An antibody Fv against a Serratia endonuclease domain-containing protein

We start with an antibody Fv sitting against a patch of loops and short helical stretches on an endonuclease domain-containing protein from Serratia. The structures and binding effects here are all computed, and none is measured.

The target, possibly one domain of the full protein: MKTSEIIPYKEKLFNQQNGICPLCSLPLIDVRSSHLDHDHSLSGINEGRCRGLLHPQCNTLEGTILHKFNRSGLKFKADYITYLENLVEYLKADYSSNEKHPQWARDKLKWFSKLTIKEMLEVFPDATERTKKELINRYRKLLKEEPQQ

The starting design: VH: DVQLQESGPSLVKPSQTLSLTCSVTGDSIGMGRWSWIRKFPGNRLEYMGFVAGEDATLYNPSLKSRISITRDTSKNQYYLDLNSVTTEDTATYYCANLQASYWGQGTLVTVSA VL: DIVLTQSPATLSVTPGNSVSLSCRASQSVGDNLHWYQQKSHESPRLLIKYASELQSGIPSRFSGSGSGTDFTLSINSVETEDFGMYFCQQRYDFVITFGGGTKLEIK

Computed backbone of the complex, before any changes:
């Protein structure tokens, strides 16, 4: 494909993708400045083939993720695509039968401490406490009493 | 011979919703990105957002909790709703398609008690 | 957001002289930088698209240059109809932004 054909080809892909970036599912902003992504492989069935239009930012993010994978010590030890598939399934799984981590109580209290007094009173509707400090102390005691499961 | 025409109230009270219509003739709004842009007193332009095909939208984050841009392809119109306005929302409002370089004439909306 | 800083804020010029207007982006926008003219009581008018491409119907005395973060609009031999506001705009980022504008006025 000649360089002069890139913009017409981007318009073709833009229409095929209904004007949507396939990585983030958000509308493409400008067709000409959209990144025409391709497979960088020097061999294989998809070598050098265009894949689609991406936001420049989505293209950079994917490249950054790949770069981090390659620097992690996993390059040549694990398959990148398999790793990403496993990451998605790992994050989606149900862990409700596992123990809560000790850091969880600290994090939960931090979350509570950032609420407004109105929001804190929604957690404790019968509260007689008047200040955030008092409500935070009550919540800290509640977390100590809560079962791990 | 594509024309974009803004319509709606010229005066809105604080805390109300500002609602504008852009009527498009000579081209279909079914494709492309159809924008709202405003110019404040003092000549500052702010891009507000667009609606595109499949009703996809993208908004300026500074307005995200207050803005809605919608369209009706059967009327060839698209709309701006800006909730909870203040006097700082006083501006001239333009509808536009930036890729095709189409602009409406603009409509001044004043937010005042 | 990508901040576009235009300078000078006001530029006084005698018709027939040439001027240059500056737009600087807070981060790279590649060539996705556009120039508009807006006269009083008119809608913005596209002059230059993608840093250097003259829009159809715009006089050749207008030209644009630059890439990345530094951009220039040049007007060779300013005419009386050229006075008004000039804005730069980027469409590289998710949030489209405009510069603060340069007012071109008669000296």

Numbering runs sequentially along each chain. Binder residues carry VH or VL, and the others belong to the target.

VH R33 lies against target F14 and hydrogen-bonds to the backbone of L28 and I29. VH F50 covers P27 and I29, and VL I96 also meets I29. Next door, target D30 takes a salt bridge from VL R91 and a hydrogen bond from VL Y50, while R32 pairs with VL D31 and VL E53. VL Y92, VL D93 and VL F94 gather around target Q57.

1. A to G at position 52 of VH, with Y to F at position 92 of VL, is worth a look, because it severely impairs predicted binding. In the parent, VH A52 has no steady contact, while VL Y92 rests against target P56. The candidate cannot be placed reliably, so contacts offer no explanation. We keep the starting design.

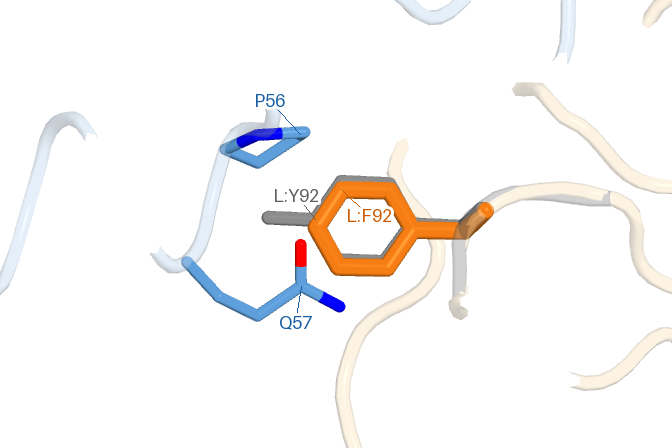
VL Y to F at position 92 beside target P56 and Q57, with the old side chain gray, the new orange and target residues blue. The close-ups each come from a single predicted structure, whose polar contacts are dashed; the text counts only contacts that most of the models share.

2. It would seem that Q to E at position 99 of VH, with N to S at position 32 of VL, leaves predicted affinity higher. The serine preserves a hydrogen bond to target S33. The glutamine only grazes I29 and D30, whereas the glutamate brings like charge near D30, and VL D31 loses its salt bridge. These contacts don't explain the gain. Both substitutions go forward.

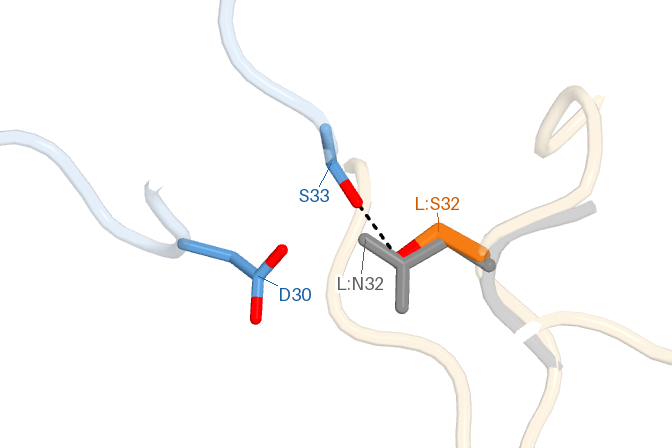
VL N to S at position 32, with target D30 and S33.

3. Introducing Y to H at position 50 and I to R at position 96, both in VL, is expected to lower binding sharply. No dependable pose emerges. Histidine may fall short of the tyrosine's bond to target D30, or arginine may put charge against hydrophobic I29. The parent stays.

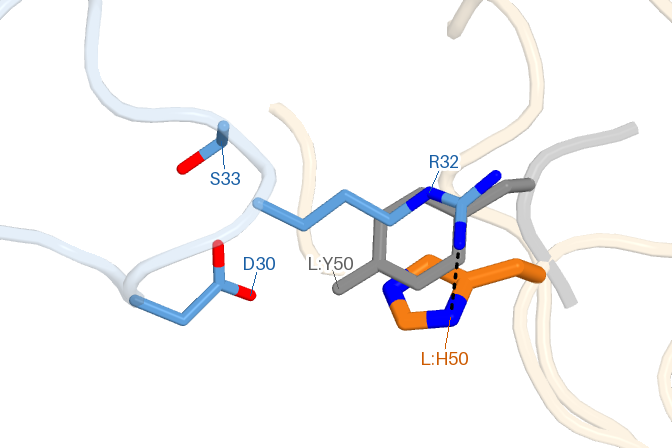
VL Y to H at position 50, with target D30, R32 and S33.

4. Flag on R to N at position 33 of VH, with G to E at position 30 of VL: a predicted affinity gain. The asparagine gives up target F14 but hydrogen-bonds to the backbone of both L28 and I29, where the parent's arginine holds only I29. The glutamate bonds to H35, where glycine has no steady contact. VH E99 also settles against D30 and V31, bonding to the V31 backbone. Either substitution could be responsible, and both enter the parent.

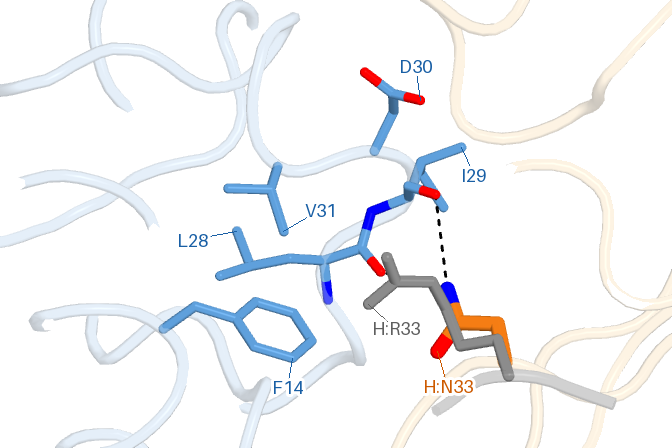
VH R to N at position 33, with target F14 and L28 through V31.

5. In VL, E to L at position 30 with D to S at position 93 deserves a look, because it weakens modelled binding. Leucine cannot hydrogen-bond to target H35, and serine only brushes I29 and Q57, dropping the aspartate's bond to Q57. Those polar losses probably explain the result, and the parent stands.

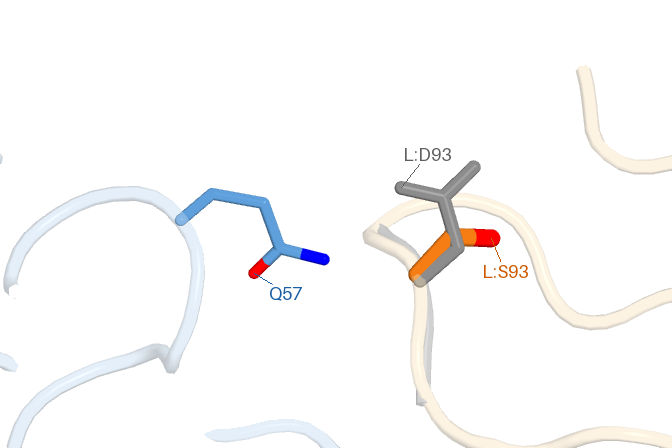
VL D to S at position 93, with target Q57.

6. It appears that F to Y at position 50 of VH, with Y to F at position 50 of VL, leaves computed affinity far lower. Both rings keep their packing. The added hydroxyl bonds to the backbone of target P27, while the removed one takes away the bond to D30. VH E99 also loses V31. Those losses may outweigh the gains, which include a restored VL D31 salt bridge. We keep neither substitution.

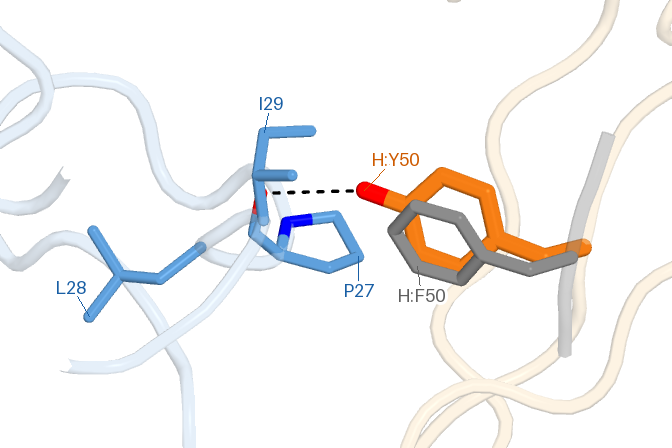
VH F to Y at position 50, with target P27, L28 and I29.

7. Introducing A to P at position 56 of VH and Y to N at position 92 of VL is predicted to lower binding. Proline fits more closely than alanine against target I20 and P27. Asparagine keeps the backbone bond to Q57 but loses the ring's contact with P56, plausibly the larger effect. The parent stays.

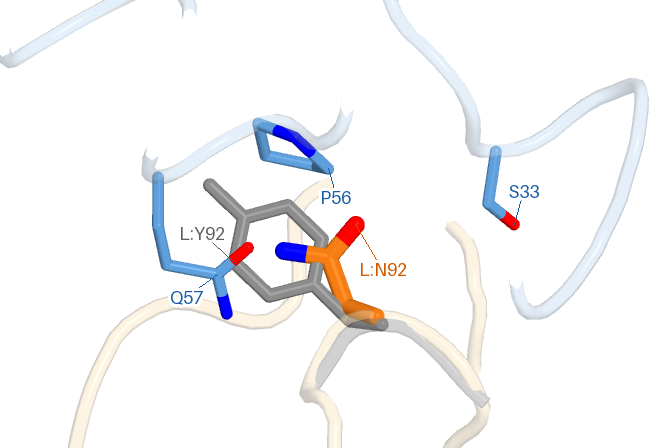
VL Y to N at position 92, with target S33, P56 and Q57.

8. Flag on E to D at position 99 of VH, with Y to S at position 92 of VL: a predicted affinity loss. Aspartate, one carbon shorter, no longer holds target D30 or V31, and serine gives up P56. Nearby, the bond to S33 and some packing around D30 also go. Both side chains may simply be too small, and neither is kept.

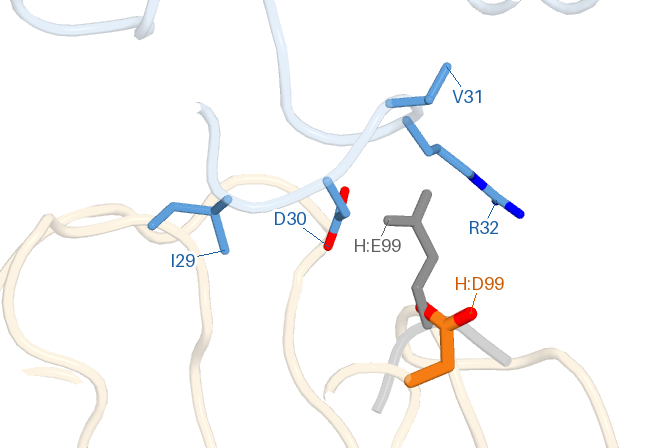
VH E to D at position 99, with target I29 through R32.

9. M to N at position 31 of VH, with I to P at position 96 of VL, merits a look, because it hardly moves predicted binding. The methionine has only a glancing contact with target N15 to lose, and proline still meets I29. New packing against I29 and C58 may offset the lost backbone bond from VL Y92 to Q57. The parent is unchanged.

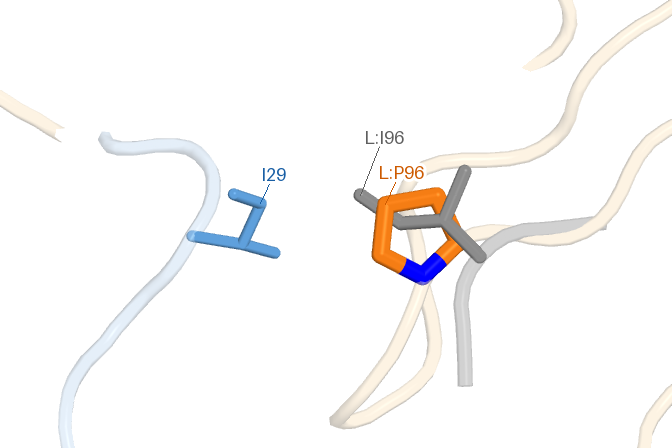
VL I to P at position 96, with target I29.

10. It would seem that Y to K at position 50 and E to Q at position 53, both in VL, leave modelled affinity much lower. The pose is uncertain, but removing the acid that pairs with target R32 while replacing a neighbouring ring with positive charge could well repel that arginine. We stay with the parent.

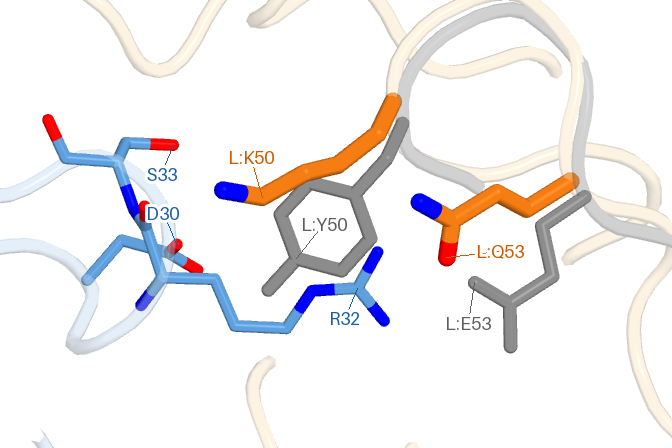
VL Y to K at position 50 and E to Q at position 53, laid onto the parent's pose, with target D30, R32 and S33.

11. Introducing E to F at position 99 of VH and Y to F at position 50 of VL is expected to reduce binding. VH F99 touches target V31 but loses the bond to its backbone, and VL F50 likewise touches D30 without bonding. Relieving the like charge apparently cannot compensate, so both are dropped.

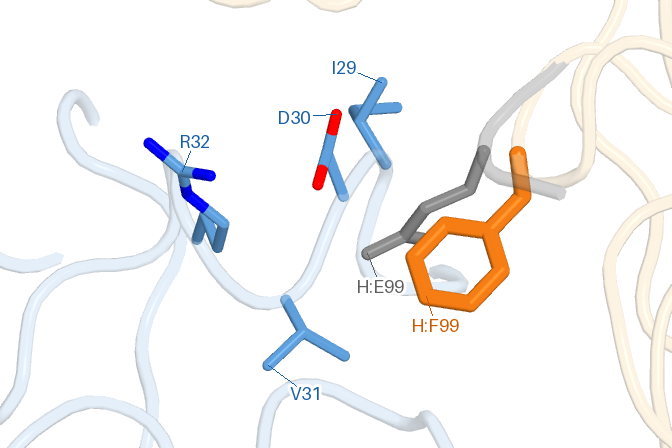
VH E to F at position 99, with target I29 through R32.

12. Flag on M to Q at position 31 of VH, with Y to W at position 50 of VL: a computed affinity loss. Glutamine skims target N15 as methionine does. Tryptophan spreads onto S33 but lacks the bond to D30, and VL S32 loses its bond to S33. I suspect the larger ring, though it isn't tested alone. The parent stands.

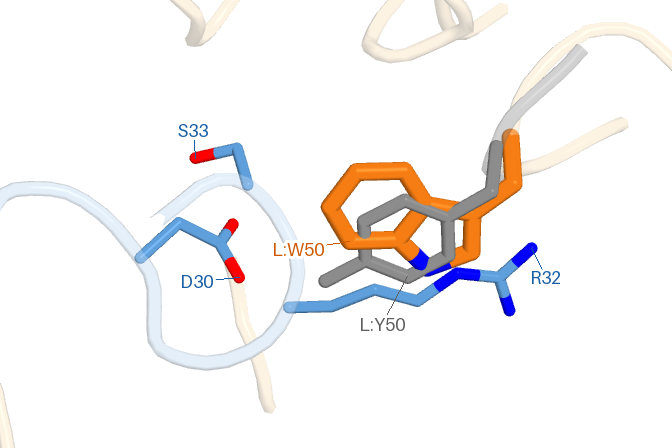
VL Y to W at position 50, with target D30, R32 and S33.

13. L to V at position 58 of VH, with R to G at position 91 of VL, is worth examining, because it greatly impairs predicted binding. Valine sits more firmly against target P27, but glycine removes the salt bridge and packing at D30, the likelier cause. VH F50 also loses I29, and VH E99 its bond to V31. Neither goes forward.

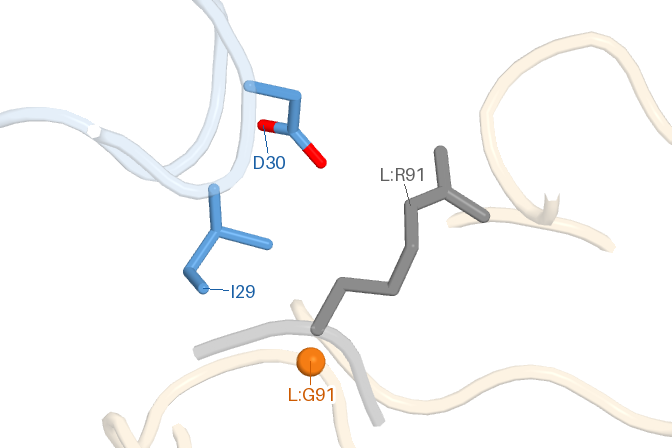
VL R to G at position 91, with target I29 and D30.

14. It appears that M to D at position 31 of VH, with Y to F at position 92 of VL, leaves predicted affinity about where it was. Aspartate loses only a faint contact with target N15. Phenylalanine keeps both the P56 contact and the backbone bond to Q57, so the hydroxyl looks dispensable. We retain the parent.

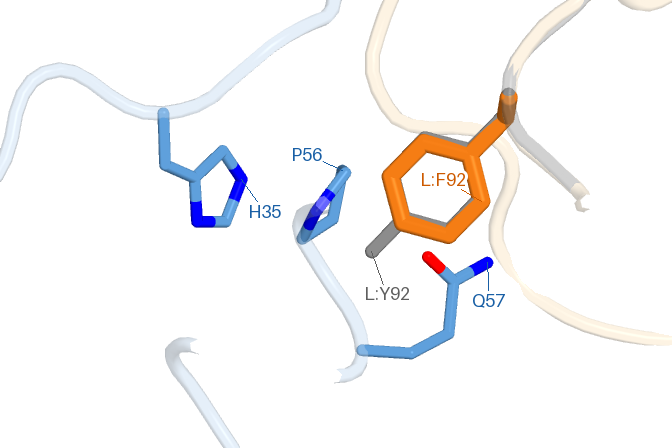
VL Y to F at position 92, with target H35, P56 and Q57.

15. Introducing A to K at position 100 of VH and Y to F at position 92 of VL is predicted to leave binding intact. Neither residue at VH position 100 steadily touches the target, and phenylalanine again preserves the tyrosine's contacts. This casts suspicion on the VH glycine in candidate 1, although its parent differs. Neither substitution is adopted.

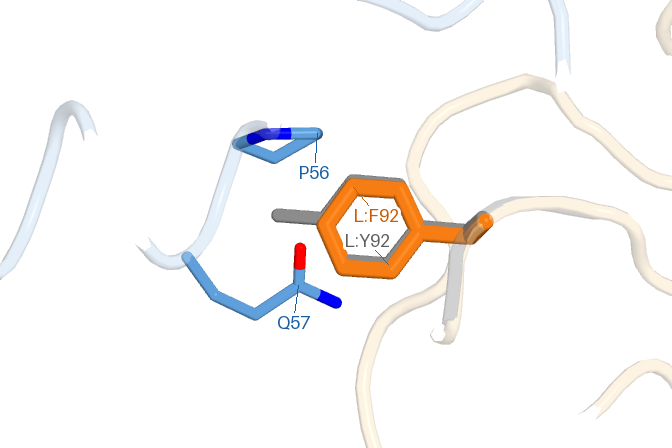
VL Y to F at position 92, with target P56 and Q57.

The best design is therefore candidate 4, predicted to bind far better than the start. It carries VH N33, VH E99, VL E30 and VL S32.

Its sequence: VH: DVQLQESGPSLVKPSQTLSLTCSVTGDSIGMGNWSWIRKFPGNRLEYMGFVAGEDATLYNPSLKSRISITRDTSKNQYYLDLNSVTTEDTATYYCANLEASYWGQGTLVTVSA VL: DIVLTQSPATLSVTPGNSVSLSCRASQSVEDSLHWYQQKSHESPRLLIKYASELQSGIPSRFSGSGSGTDFTLSINSVETEDFGMYFCQQRYDFVITFGGGTKLEIK

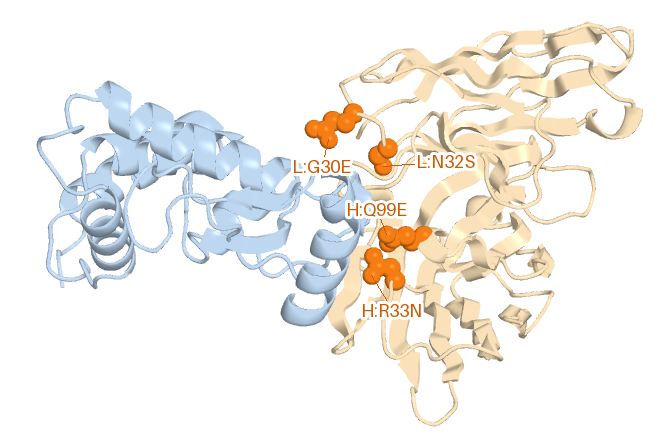
The final complex, with the target pale blue, the binder pale orange and side chains that differ from the start as orange spheres.

So what does this target want? Our substitutions come in pairs, so individual roles remain inferences. Around target D30 and R32, the predictions favor arginine at VL 91, tyrosine with its hydroxyl at VL 50, and an acid at VL 53. They favor hydrogen bonds to the backbone of L28, I29 and V31, from asparagine at VH 33 and glutamate at VH 99. VL E30, VL S32 and VL D93 supply polar partners for H35, S33 and Q57.

The favored design also sets aromatic rings at VH 50, VL 92 and VL 94 against target P27, P56 and L26, with a nonpolar residue at VL 96 against I29. VH 31 and VH 100 look tolerant. The predictions argue against stripping D30 of its partners, shortening VH E99, removing the ring at VL 92, or adding positive charge at VL 50 or VL 96.